Mutating a minibinder against a Chloroflexota PhoU domain-containing protein

The starting design was a 93-residue helical minibinder that laid its second and third helices across a mostly helical face of a PhoU domain-containing protein from Chloroflexota. All structures here were computed rather than measured, and each verdict on binding is a prediction drawn from the modeled interface.

Target sequence: MSEIALLRQQIEFELVAMRRGLTGLASGRARHDFIHASMSRIGTCQDHLAHHLGDNTATMMVCQIYIDTMEQVLPQE

Starting binder sequence: MSALERLKRLAREPGPDRPLIKRFVRMLELAESLVDMAERGEAPLDMAERFYERFSPGMSGELGEMREEAADLAREVLEEIRERLEALERAEA

This is the structural model for those sequences.
Amino acid sequence: MSEIALLRQQIEFELVAMRRGLTGLASGRARHDFIHASMSRIGTCQDHLAHHLGDNTATMMVCQIYIDTMEQVLPQE
Amino acid sequence: MSALERLKRLAREPGPDRPLIKRFVRMLELAESLVDMAERGEAPLDMAERFYERFSPGMSGELGEMREEAADLAREVLEEIRERLEALERAEA
């Protein structure tokens, strides 16, 4: 699997985790810390993508994965 | 200084709401970048609209969990982005 494909897969994983935290965790410091950590790791992946593809393409990739992930119905459990 | 830059400065201040403010900054930076690209014809307008629509209701609902100054700035950035998207829609009509 290419490095770009691995980076996209990692971003998708982090966004799924973030969505689950937003819907499944009680509001408070721990929820905010968890979500922030996920966003930070996405930012790192975005920087690596930008090195390969340029800033515009990397930004659009992250935003598109976000849209796709947040439009999915999240399974219970 | 822009509302987003002012919010970024607040995100550097310690406090129990700092992780939430930093998360908002990251989301607003992505939205700002995408709108900026759409204004230059470098990204699809519908992508910028869909991205904004997916995060803005959740963010608006969490504004009460941060200090008032940060919430006011975040709301201002949300309004600015919405207005820029609406202007792009009119230009494409």

Binder helix 2 ran from the target's His32 and His36, past Met39 and Cys63, to Asn56 and Met60. Helix 3 covered the target's Tyr66, Ile67 and Met70, with salt bridges to Glu71 and Arg31. Each mutant was compared with the parent sequence, meaning the best design up to that point.

1. R54F was predicted to be harmful. In binder helix 3, Arg54 had rested against the target's Tyr66, Met70 and Glu71 and hydrogen bonded to the Met70 backbone. Phenylalanine kept only Tyr66 and Met70, and the neighboring binder Phe55 came off Tyr66. A second rigid ring may have crowded this patch, so the missing hydrogen bond need not have been the cause.

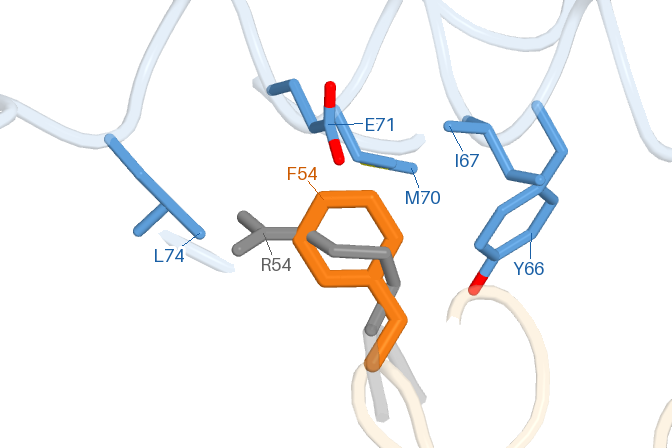
R54F beside target Tyr66, Met70 and Glu71, with the old side chain in gray, the new one in orange and target residues in blue. These views use one predicted model apiece and draw its polar contacts as dashes; some don't hold up in repeat predictions, and the text doesn't count them.

2. L30N/E62G was predicted to be harmless, with no real gain. Binder Leu30, in helix 2, had leaned on target Cys63, and asparagine held that contact while reaching Thr59 and hydrogen bonding to Gln46. Glycine at binder position 62 gave up the salt bridge to target Arg31. A gain and a loss may have canceled, or neither may have mattered much.

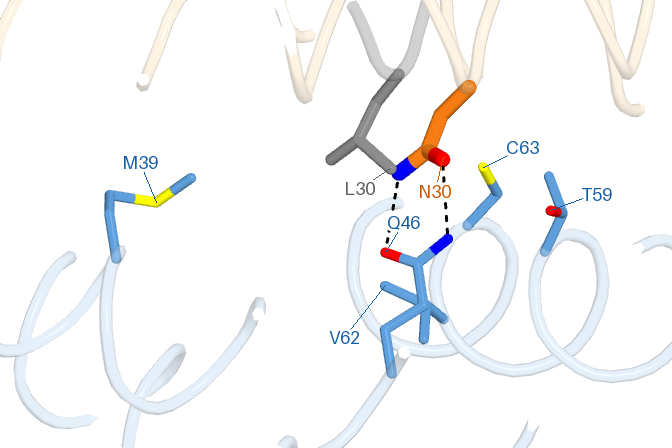
L30N with target Gln46, Thr59 and Cys63.

3. L30I on its own was computed to be unfavorable. Where binder Leu30 had sat against target Cys63, isoleucine only grazed Met39, Gln46, Thr59 and Cys63. The two side chains are equally large and similarly greasy, which points to shape. Isoleucine branches closer to the backbone and probably could not fill the same space.

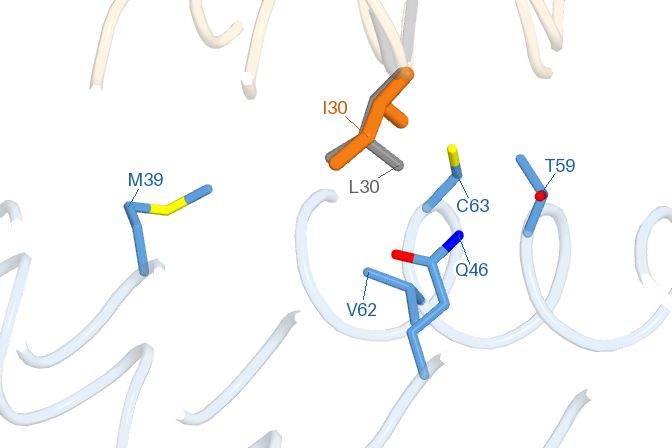
L30I among target Met39, Gln46, Thr59 and Cys63.

4. The predictions marked F51L/E62Q as harmful. Leucine in binder helix 3 touched the same target residues as Phe51 had, namely Cys63, Tyr66 and Ile67, though presumably with less surface. Gln62 lacked the charge for a salt bridge and merely brushed target Arg31 and His32. Since that bridge had also been lost in mutant 2 at no net cost, I suspect the missing ring, but neither mutation was tried alone.

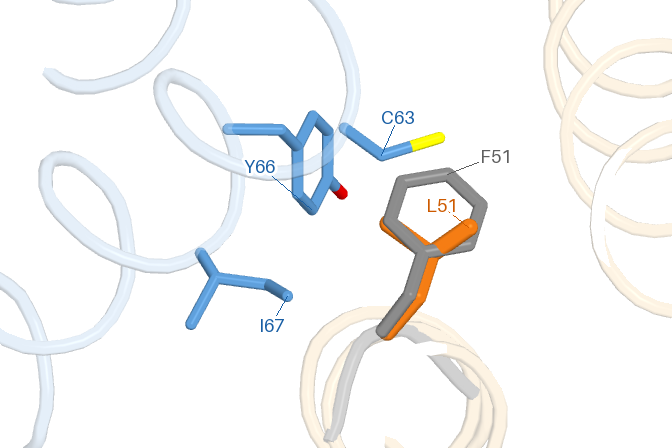
F51L against target Cys63, Tyr66 and Ile67.

5. L30Y/A43F was computed to be strongly unfavorable. The binder could no longer be placed on the target with confidence, so there were no new contacts to interpret. Binder Leu30 had faced target Cys63, and Ala43, in the loop between the two binding helices, had faced Met60. A large ring at either spot could have held the helices off the surface.

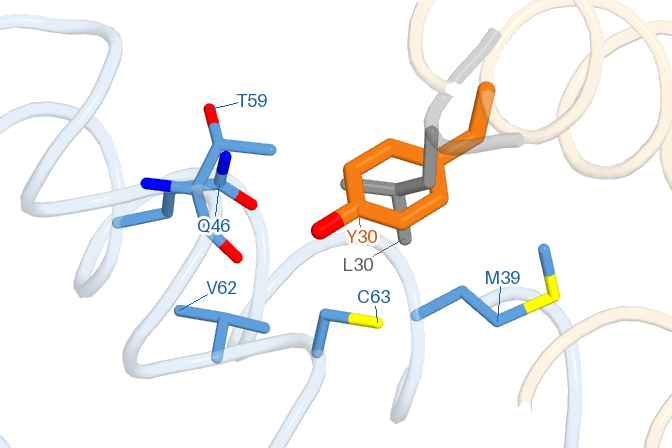
L30Y with target Met39, Gln46, Thr59, Val62 and Cys63.

6. P44D came out as neutral in the predictions. Binder Pro44, in the same loop, had hardly reached target Met60, and aspartate found no stable partner. Binder Ala43 also slipped off Met60, and Arg54 lost its hydrogen bond to the target backbone. Position 44 seemed peripheral enough to accept a charge.

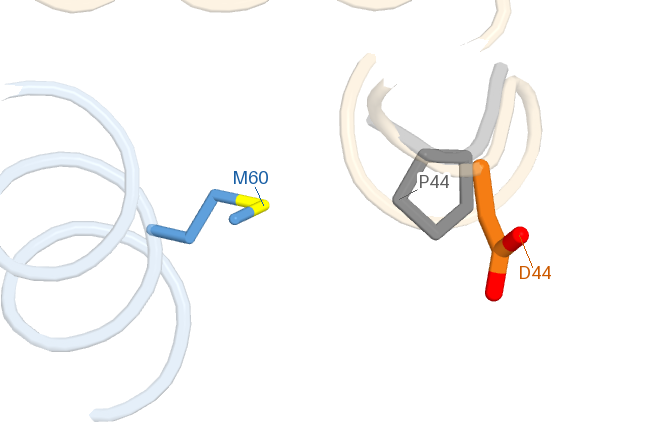
P44D near target Met60.

7. R54A/F55M was predicted to be helpful and became the parent sequence. Binder Ala54 kept the contact with target Tyr66 while dropping arginine's contacts with Met70 and Glu71, including the hydrogen bond. Met55 lay against Tyr66, as Phe55 had. Taken with mutant 1, this suggests that the tyrosine was better served by small or flexible neighbors than by more rings, though the credit belongs to the pair.

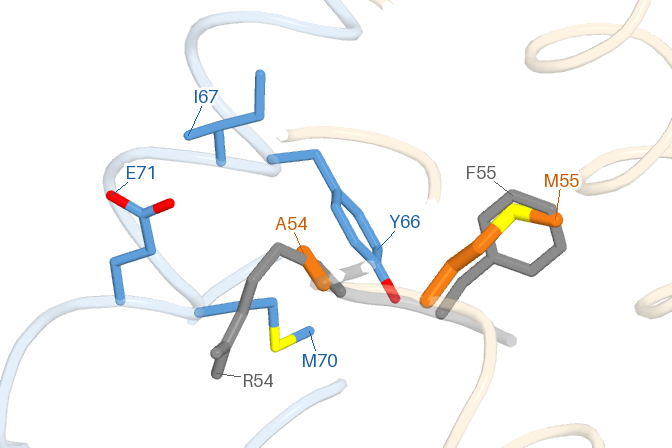
R54A/F55M around target Tyr66, Ile67, Met70 and Glu71.

8. On this new background, R50V was computed to be unfavorable. Arg50 in binder helix 3 had done two jobs, lying along target Ile67 and forming a salt bridge with Glu71. Valine managed only the first, and a new contact between binder Met47 and target Gln64 did not make up for it. The lost charge pair was the likeliest cause, although valine also suits helices less well.

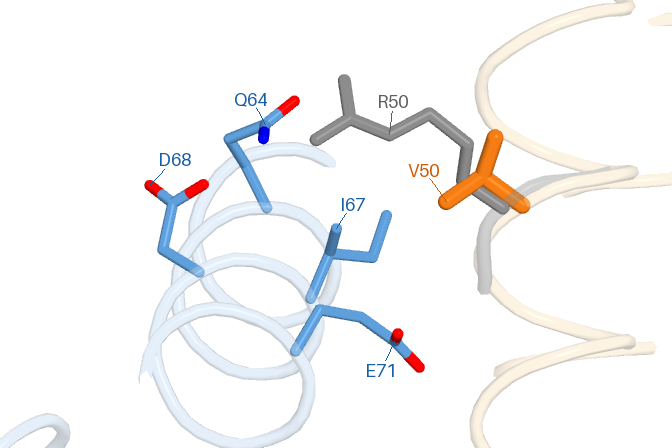
R50V near target Ile67 and Glu71.

9. M27H was predicted to make little difference and was not kept. Like Met27 in binder helix 2, histidine nestled against target Met39 and Tyr66, and it added a hydrogen bond to the tyrosine. Elsewhere, binder Pro19 left target His36, Arg23 left Met39, and Glu65 lost a salt bridge with Arg31. Those losses may have offset the new bond.

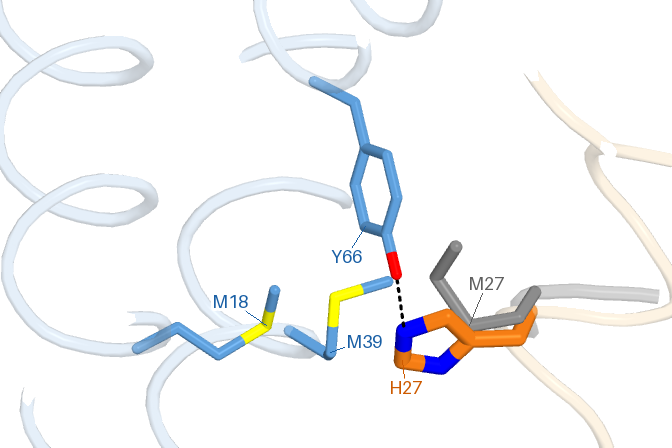
M27H with target Met18, Met39 and Tyr66.

10. P19L/E65H was likewise computed to be neutral. At the start of binder helix 2, leucine covered target His32, Asp33 and His36 just as proline had. Binder Glu65 had hydrogen bonded to target Ser27 and His32 and paired with Arg31, whereas histidine only skimmed Ser27. Losing so much polar contact at no net cost suggests that this edge contributed little, unless the leucine compensated.

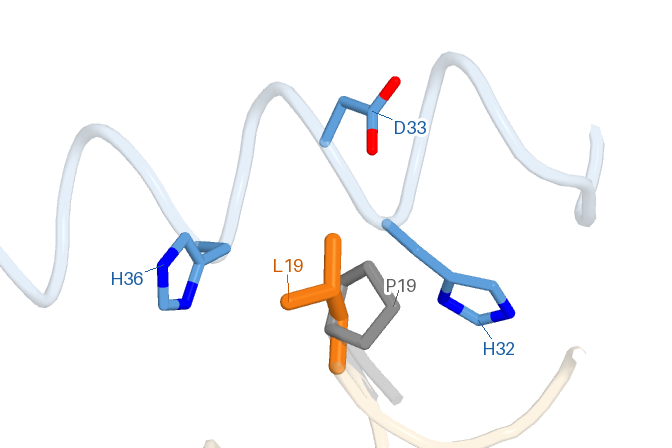
P19L over target His32, Asp33 and His36.

11. R23F was computed to be favorable and was carried into the parent sequence. Arg23 in binder helix 2 had lain against target Ile35 and Met39, a nonpolar patch that offered its charge no partner. Phenylalanine kept both contacts and extended to Met18, while binder Glu65 settled against target His32. This single mutation probably worked by covering the hydrophobic patch more fully.

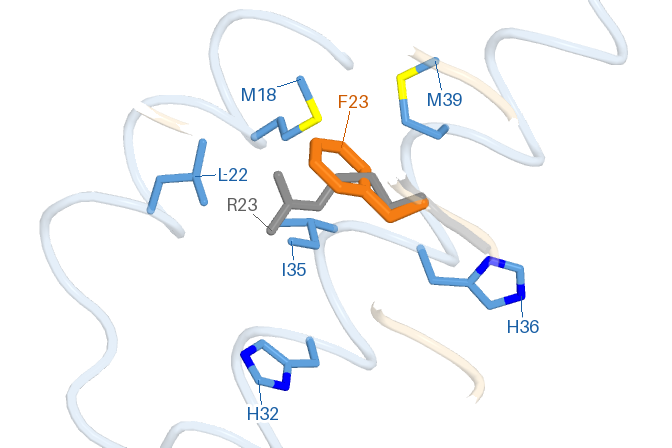
R23F among target Met18, Ile35 and Met39.

12. For L20H/L30N, the predicted effect was harmful. Binder His20 kept leucine's contact with target His32 and added a hydrogen bond to His36. Asn30 again bonded to target Gln46 and touched Thr59 and Cys63, but lost the contact Leu30 had by then made with Val62. Binder Arg26 gained a salt bridge to target Asp47, while Pro19 left His32 and Asp33, and Lys22 left His36. The new polar bonds apparently did not repay the lost packing. L30N had been tolerated in mutant 2, so L20H or the changed background may have been responsible.

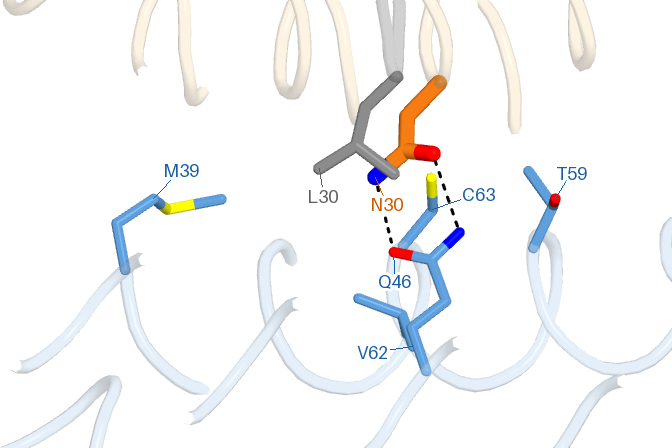
L30N beside target Gln46, Thr59, Val62 and Cys63.

13. D36R/M47Q was predicted to be harmless but no improvement. Binder position 36 had no lasting contact with the target in either form. In helix 3, Gln47 stayed against target Met60, as methionine had, and added hydrogen bonds to the Met60 backbone and to Gln64. Such bonds often gain little because they replace bonds to water.

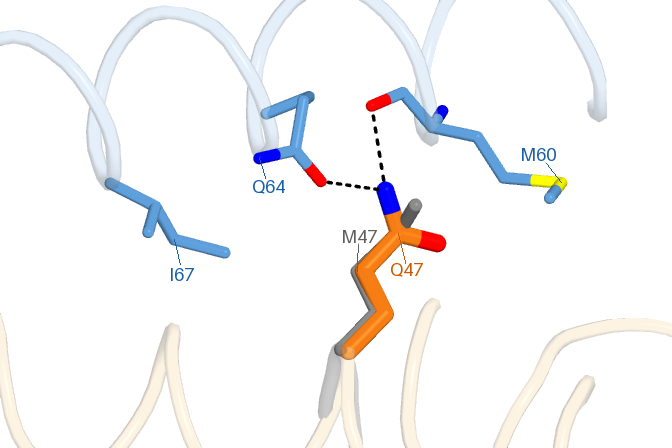
M47Q with target Met60 and Gln64.

14. F23D/A54N left predicted binding about where it was, and the parent sequence stayed. Binder Asp23 gave up target Met18 and Ile35, kept Met39 and hydrogen bonded to His36. Asn54 reached target Met70 and Glu71, bonding to Glu71 and, through a backbone interaction, to Tyr66. Given mutant 11, losing the ring might have been expected to hurt. The new bonds may have compensated, but the contacts did not settle the question.

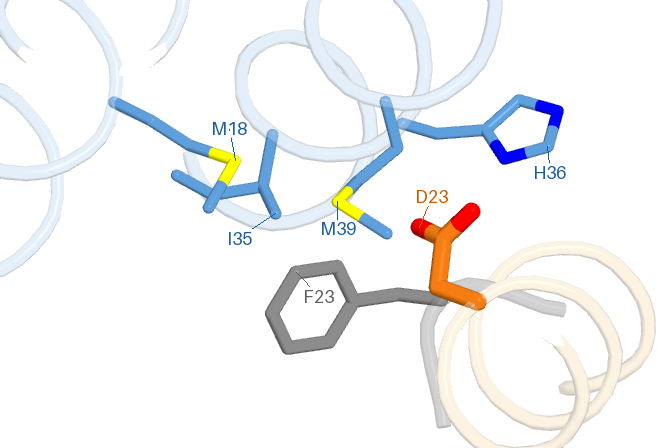
F23D near target Met18, Ile35, His36 and Met39.

15. The computed effect of M37V/E42K was negligible. Met37, late in binder helix 2, had spanned target Asn56, Thr59 and Met60, whereas the shorter valine reached only Asn56. In the binder loop, Lys42 lost glutamate's hydrogen bond to Asn56. Binder Leu34 picked up target Thr59, which perhaps helped cover the gap.

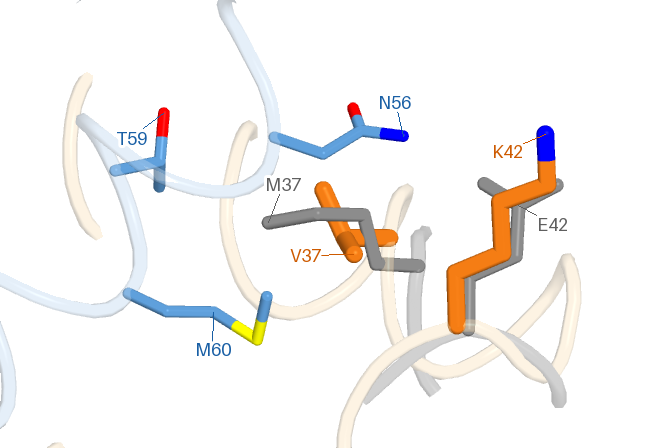
M37V/E42K by target Asn56, Thr59 and Met60.

16. M27H/M37I was predicted to be helpful and became the parent sequence. Binder His27 again hydrogen bonded to target Tyr66 and lay against Met39, this time also reaching Met18. Unlike valine, Ile37 preserved methionine's contacts with target Asn56, Thr59 and Met60. Binder Arg40 gained a hydrogen bond to Asn56, and Glu62 came to rest on target Leu22. M27H had been neutral before Phe23 arrived, so the gain could have come from Ile37, from histidine fitting better beside Phe23, or from both.

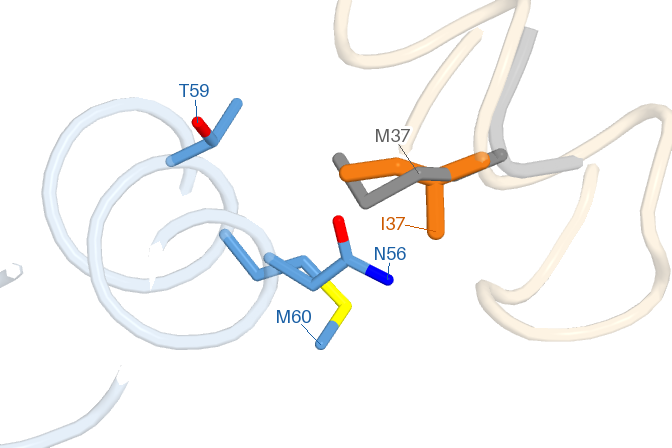
M37I against target Asn56, Thr59 and Met60.

The best design overall was mutant 16, carrying R23F/M27H/M37I/R54A/F55M. It was predicted to bind far better than the starting design, and its interface was modeled with confidence.

Final binder sequence: MSALERLKRLAREPGPDRPLIKFFVRHLELAESLVDIAERGEAPLDMAERFYEAMSPGMSGELGEMREEAADLAREVLEEIRERLEALERAEA

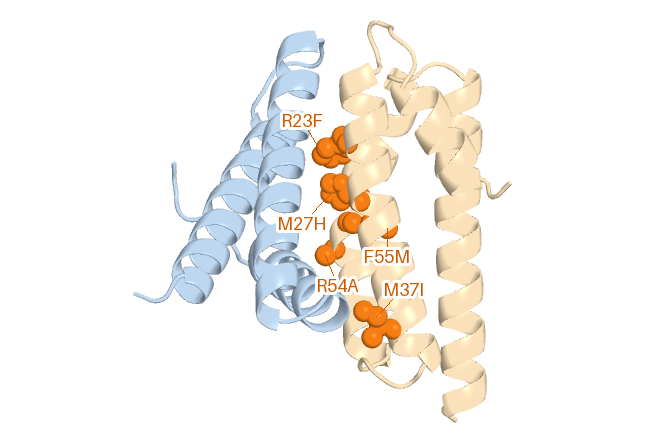
The final complex, with the target in pale blue, the binder in pale orange and the side chains that differ from the start as orange spheres.

For this target, the predictions favored well-fitted nonpolar packing from binder helices 2 and 3. That meant phenylalanine at 23 over target Met18, Ile35 and Met39, although aspartate was tolerated alongside A54N. It also meant leucine at 30 and phenylalanine at 51 around target Cys63, and a small residue at 54 paired with flexible methionine at 55 against Tyr66. Histidine at 27, bonded to that tyrosine, was favored together with isoleucine at 37 on target Asn56, Thr59 and Met60. The clearest case for a charge was binder Arg50, opposite target Glu71, while positions 19, 36, 44, 47 and 65 appeared more forgiving.

The predictions argued against isoleucine at 30, phenylalanine at 54 beside Phe55, a short nonpolar residue at 50 and, most strongly, large rings at 30 and 43 together. Extra hydrogen bonds alone were no reliable route to better predicted binding.